Side-chain changes in a minibinder against a SleB domain protein

The surface this binder covers consists of an extended stretch near the target's N-terminus, together with neighbouring helices and loops. The target is a cell wall hydrolase SleB domain-containing protein from Acetobacteraceae, and the design is a minibinder of 74 residues.

Target sequence: MSASIEIPHSVNHVQARTLAPQEVFALTLWAEAGTRSVRAIEALACTIMNRVRRGDAGEAGRWGRGVAGVCRAPFQYSCWNPRHPRHLLVLAPPPGDPALAMCRRIATRAMAGLLHDATGGATHHHAEEELPRWAVARTPCAELGGFLFYTAEEVTLEKNK

Starting binder: GGRFQISFDPKKNANVVQIETPNGIIIVVVEPKPGGPPSAFSDETLLEFAREAVKDDPELRRVAESLLERVRRQ

Predicted starting complex, target first:
Amino acid sequence: MSASIEIPHSVNHVQARTLAPQEVFALTLWAEAGTRSVRAIEALACTIMNRVRRGDAGEAGRWGRGVAGVCRAPFQYSCWNPRHPRHLLVLAPPPGDPALAMCRRIATRAMAGLLHDATGGATHHHAEEELPRWAVARTPCAELGGFLFYTAEEVTLEKNK
Amino acid sequence: GGRFQISFDPKKNANVVQIETPNGIIIVVVEPKPGGPPSAFSDETLLEFAREAVKDDPELRRVAESLLERVRRQ
């Protein structure tokens, strides 16, 4: 009883909420692809789950462990970077956003193992109109809904071949 | 070790604490009184708000207390 912190008089409100791993996943999908087709969002979800499975199989140092750890791994999904404009969006999404609702359904199905991985084991993606440095001269393993997908093996392959 | 992250939401003029737990993420938003100075609390104070906010969940409380102990040591 007496150990409770007092709200300082300079503070109007303290709010707390817990984001379950499924919600972290859904918000990541939404920030990366919320206006794209169902197929594109499902493919992206599969890349995240491929990273999760590889972390469980011993590669957790690469992209983290578990869905929330993978999504929040440094420099992987910019919506979790505090300095990125998208960060505030994932902390306070508009109520009732239908794209987020779709991302929640897809995240649930992905975590239940119910999505077919049309990417062929991809762990990397970019929008087709972009060309990140890591994708230069690399061969995508799939193209779905305006995204290009790549396996980790392709991204790390030495270019001298 | 347990991870936390503190940021500032300039739209709400608020400190935001994010704490990683095995069961998800705790987000704590500390908003100042209207018209007051921008909120600028220490890591320890913000984690104390987090501990109070999750006091009724034993697993989350343990994580918050562990982080507080770490911050209090330096």

All structures and binding outcomes here are computational estimates, with no measurement behind them. Each trial mutates the best design so far, called the baseline, and is compared with it.

1. Q: What does E31T, in the binder's third strand, do? A: The design ranks about the same, and the baseline stays. The start has no reliably predicted pose, so there are no old contacts to compare. Thr31 makes backbone hydrogen bonds with target Asn12 and His13 and rests against His13, without apparent benefit.

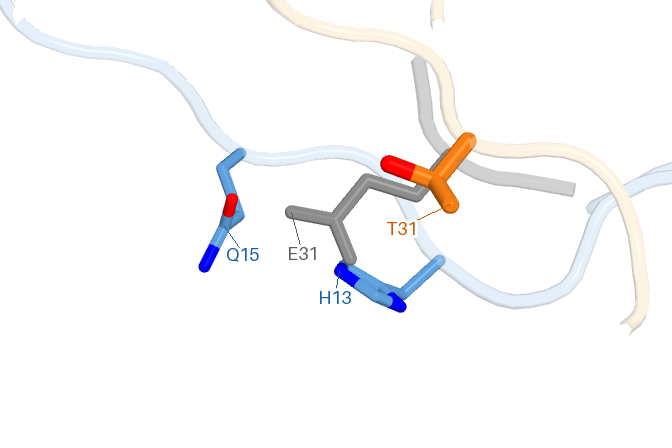
E31T beside target His13 and Gln15, with the old side chain gray, the new one orange and target residues blue. Throughout, dashed lines are the polar contacts of just the one model drawn; the text goes by what most predictions agree on, which may be fewer bonds.

2. Q: How does A53F, in the binder's first helix, fare? A: Predicted affinity is essentially unchanged, and Ala53 stays. With either a methyl group or an aromatic ring here, the binder's placement on the target remains uncertain.

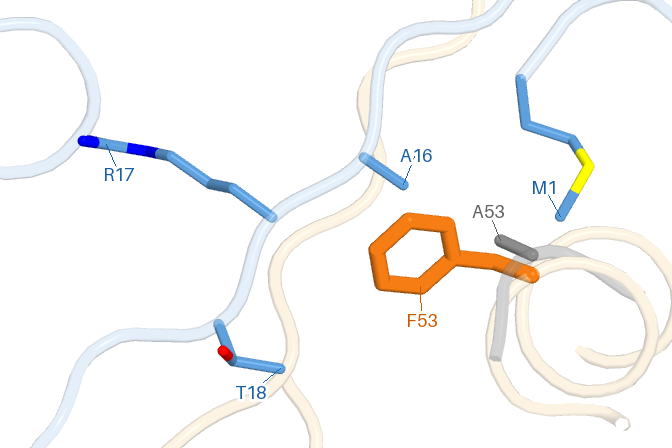
A53F with target Met1, Ala16, Arg17 and Thr18.

3. Q: What follows from V29D, in the third strand? A: Predicted affinity rises sharply, and this becomes the baseline. Where the valine design had no dependable pose, Asp29 pairs its backbone with target Gln15. An acid may suit the neighbourhood of target Arg17 better than valine does, but that is an inference, and the backbone bond alone does not explain so large a gain.

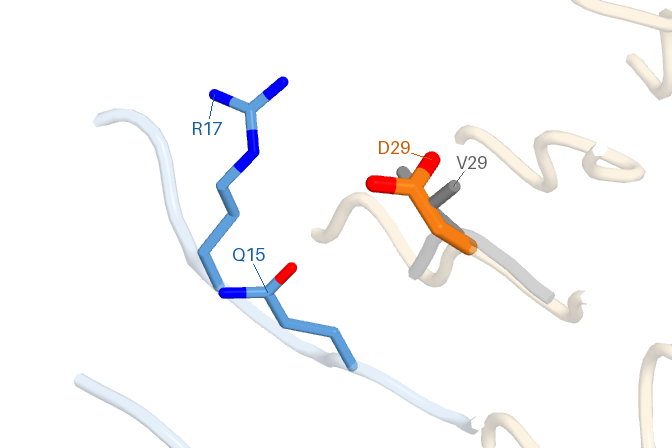
V29D near target Gln15 and Arg17.

4. Q: What about N23Y in a loop, with E31S in the third strand? A: The pair ranks lower and is dropped. Tyr23, like asparagine, only grazes the target around Leu19 to Pro21. Ser31 keeps the backbone bonds but loses glutamate's additional hydrogen bond to target Asn12 and its packing against Asn12 and His13. Binder Phe49 also leaves target Val11. These losses may explain the decline, though neither mutation is tested alone.

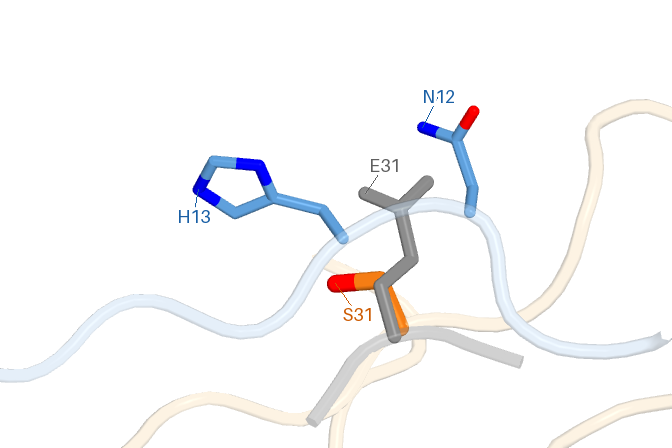
E31S beside target Asn12 and His13.

5. Q: Suppose the loop mutation K12E accompanies E31Q? A: Predicted affinity falls steeply, so the baseline stands. Binder Lys12 sat near the like charge of target Arg17, whereas Glu12 has no lasting contact. Gln31 retains glutamate's contacts and adds a hydrogen bond to target His13. Both changes look harmless, and the contacts do not account for the result.

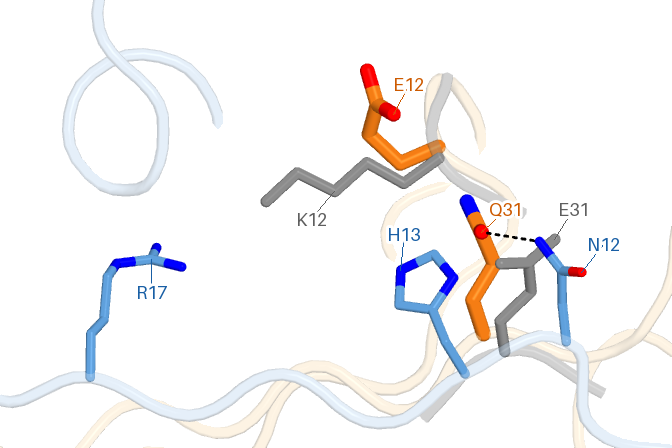
E31Q and K12E with target Asn12, His13 and Arg17.

6. Q: Where does I25L, in the third strand, rank? A: Higher, and it is carried forward. Both isomers bond to the backbone of target Leu19 and lie against Arg72 and Trp80, but leucine trades contact with target Val24 for packing against Leu19. Binder Arg3 also gains contact with target Pro74. Moving the side chain's branch outward probably improves the fit.

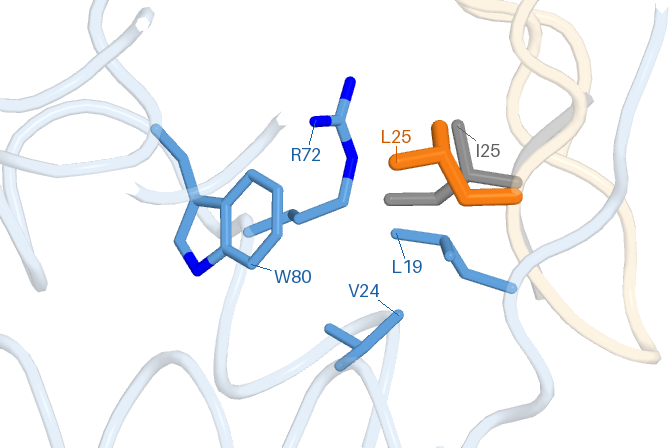
I25L among target Leu19, Val24, Arg72 and Trp80.

7. Q: What happens with P32L in the third strand and F49L in the first helix? A: Predicted affinity increases, and both join the baseline. Position 32 only skims the target before and after, while position 49 shifts from target Val11 to Pro8. Binder Val30, Lys33 and Phe41 gain contacts with target Val14, His9 and Pro8, respectively, although binder Arg3 leaves target Pro74 and binder Leu25 leaves target Trp80. Removing proline may relax the strand, or the smaller Leu49 may allow closer seating; the trial cannot separate them.

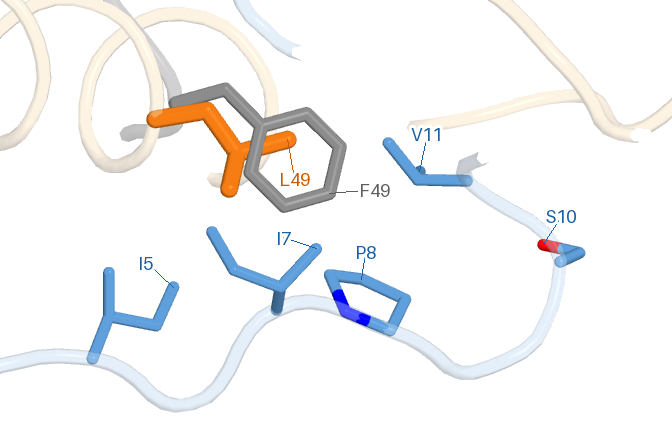
F49L with target Ile5, Ile7, Pro8, Ser10 and Val11.

8. Q: What does lengthening the third-strand acid with D29E do? A: Predicted affinity holds level, and Asp29 stays. Glu29 keeps the backbone bond with target Gln15 and adds a salt bridge to Arg17. The costs of shedding water and ordering a longer side chain may cancel that attraction.

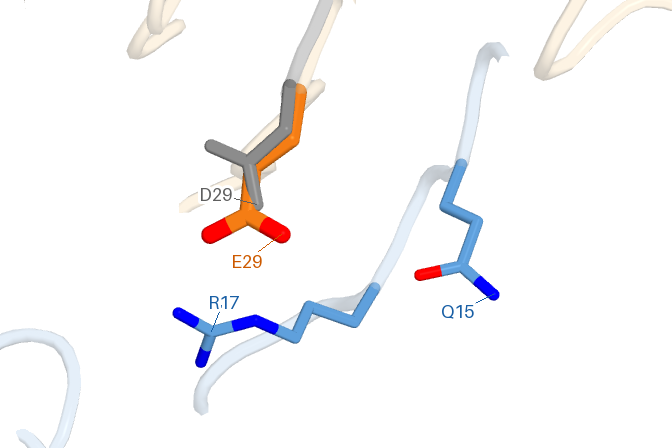
D29E near target Gln15 and Arg17.

9. Q: And F4Y, in the first strand? A: It ranks alongside the baseline and is not kept. Neither ring touches the target consistently, so the added hydroxyl presumably has nothing to offer the interface.

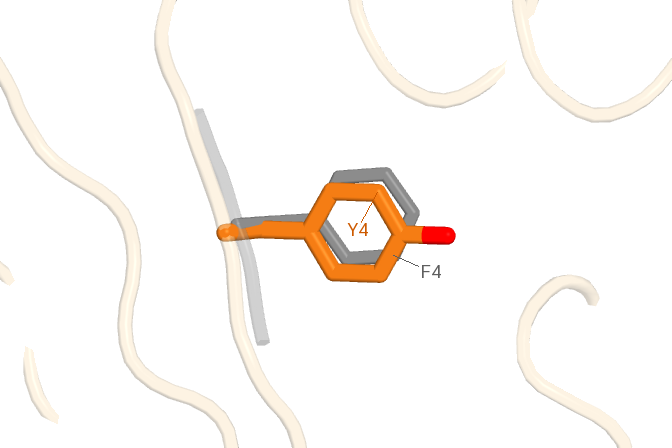
F4Y, with no target residue near enough to draw.

10. Q: How does Q18M, in the second strand, compare? A: It is expected to leave affinity about the same, and the baseline remains. Gln18 hydrogen-bonds to target Arg72 and His87 and touches Leu91; methionine instead leans on Trp80 and His87. Binder Arg3 gains contacts with target Arg72 and Pro74, bringing like charges together, while binder Asp9 leaves target Leu88. The exchanges seem to balance.

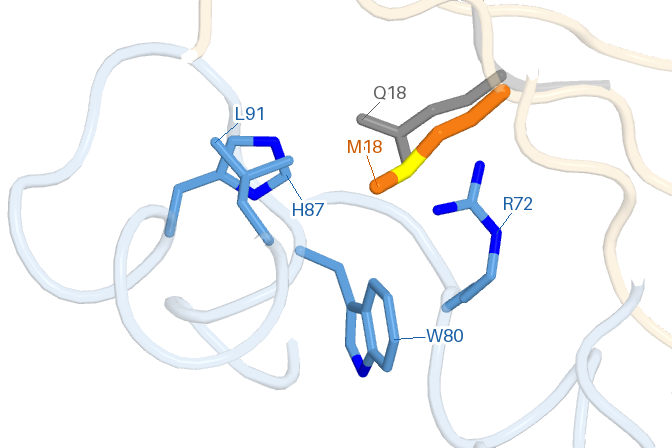
Q18M among target Arg72, Trp80, His87 and Leu91.

11. Q: What comes of Q18E together with I26L in the third strand? A: The pair is expected to enhance affinity and enters the baseline. Glu18 turns the hydrogen bond with target Arg72 into a salt bridge while keeping the His87 and Leu91 contacts. Leu26 settles against target Thr18, which isoleucine only brushed, and binder Arg3 bonds to the backbone of target Arg72. Charge pairing and closer packing may both contribute.

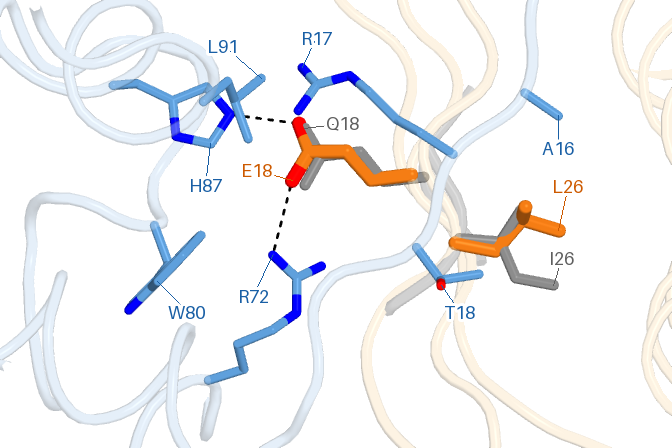
Q18E and I26L with target residues including Thr18, Arg72, His87 and Leu91.

12. Q: What about E31L with the loop mutation F41M? A: The ranking hardly moves, and neither is kept. Leu31 preserves the backbone bonds, loses the extra hydrogen bond to target Asn12, and packs against His13 and Gln15. Met41 covers target Pro8 and Val11 as phenylalanine did, while binder Glu48 leaves target Ile5. New packing may offset what is lost.

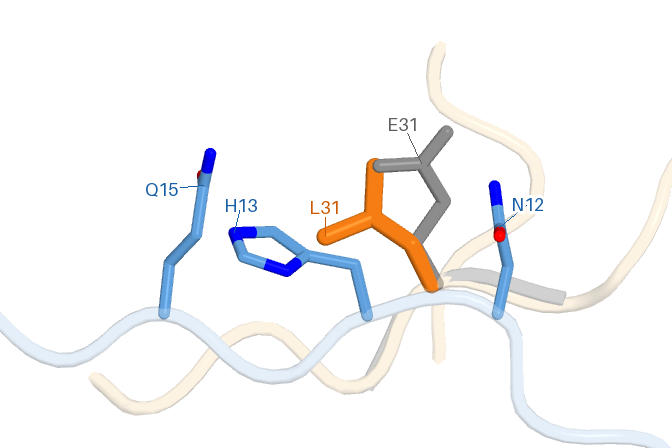
E31L beside target Asn12, His13 and Gln15.

13. Q: How do L25Q and I27L, both in the third strand, fare? A: This variant is expected to be a much weaker binder and is set aside. The pose shifts, and both positions lose their backbone bonds and packing, including those with target Leu19 and Arg17. Gln25 merely grazes target Leu91, Leu27 finds no stable partner, and binder Glu18 loses its salt bridge. Together, a polar residue at 25 and the loss of strand-favoring isoleucine at 27 may undo the strand pairing.

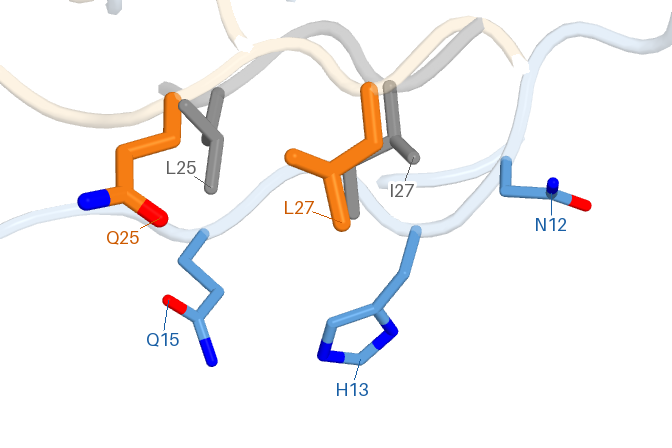
L25Q and I27L near target Asn12, His13 and Gln15, with the old binder laid onto the new pose.

14. Q: What if I27Y comes with T45F in the first helix? A: Predicted affinity decreases greatly, and the baseline stands. Tyr27 keeps isoleucine's contacts and reaches target Leu91, Phe45 meets target Ile5 and Pro8 where threonine scarcely reached Pro8, and binder Asp29 gains a salt bridge to target Arg17. However, binder Asp9, Glu18 and Leu49 lose their packing with target Leu88, Leu91 and Ile7, respectively. The bulky rings may make their contacts at the expense of the wider fit.

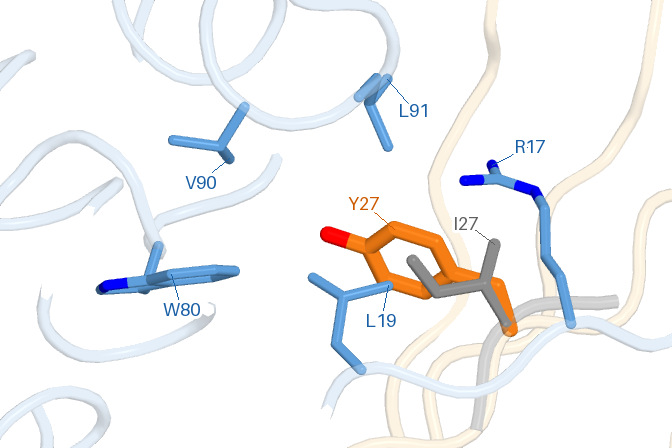
I27Y among target Arg17, Leu19, Trp80, Val90 and Leu91.

15. Q: And if I27Y comes with its strand neighbour L26N? A: The variant ranks far lower and is discarded. In the baseline, Leu26 rests on target Thr18 and Ile27 on target Arg17 and Leu19; now no trustworthy pose emerges. Tyr27 falls under suspicion again, but asparagine, a poor strand former, could share the blame.

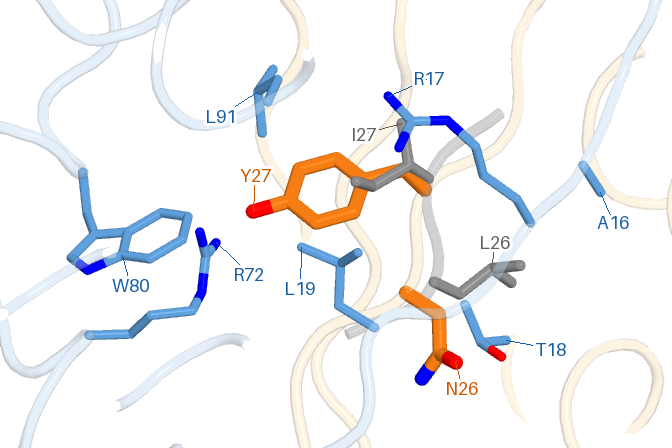
I27Y and L26N laid onto the earlier design's pose, with target residues including Arg17, Thr18 and Leu19.

16. Q: What results from Q5Y, in the first strand, with L25D? A: The pair is expected to reduce affinity severely, and neither is kept. Tyr5 still touches target Pro82 but loses glutamine's hydrogen bond to the Trp80 backbone. Asp25 keeps its backbone bond and forms a salt bridge with target Arg72, yet stops packing against Leu19. Binder Asp9 and Glu18 also leave target Leu88 and Leu91. Burying a charge at 25 may cost more than the bridge repays, though Q5Y could contribute.

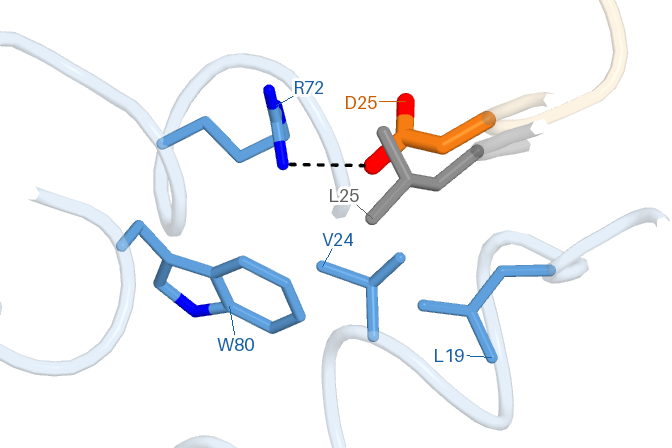
L25D among target Leu19, Val24, Arg72 and Trp80.

The best design is the one from trial 11, carrying Q18E, I25L, I26L, V29D, P32L and F49L. It ranks far higher than the start, and its interface is predicted with confidence.

Final binder: GGRFQISFDPKKNANVVEIETPNGLLIVDVELKPGGPPSAFSDETLLELAREAVKDDPELRRVAESLLERVRRQ

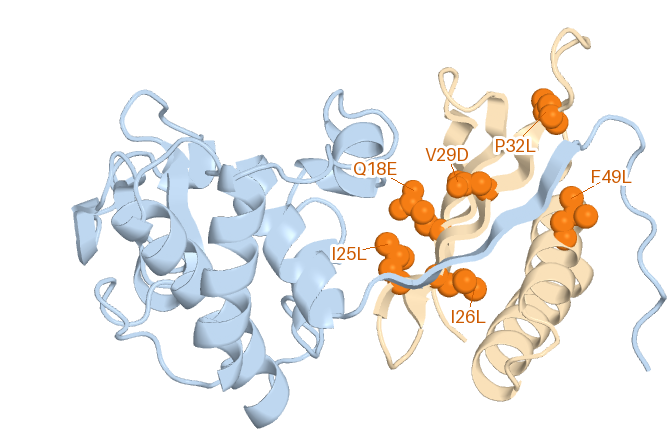
The final complex, with the target pale blue, the binder pale orange and side chains that differ from the start as orange spheres.

What, then, does this target want? The predictions favor a binder strand whose positions 25, 27, 29 and 31 pair with the target backbone from Leu19 back to Asn12. They favor aliphatic side chains at one end, with Leu25, Leu26 and Ile27, and an acid of either length at 29. Binder position 31 appears more tolerant, although the variants carrying serine or glutamine there rank lower.

Around that strand, the favored design offers Glu18 and Glu20 to target Arg72, a hydrogen bond from Gln5 to the target Trp80 backbone, and hydrophobic Phe41 and Leu49 to the target's Ile7, Pro8 and Val11 patch. The predictions argue against polar or charged residues at binder positions 25 and 26 and a bulky ring at 27, with the caution that each comes paired with another mutation. They also favor preserving strand pairing and existing packing over adding a salt bridge or a ring for its own sake.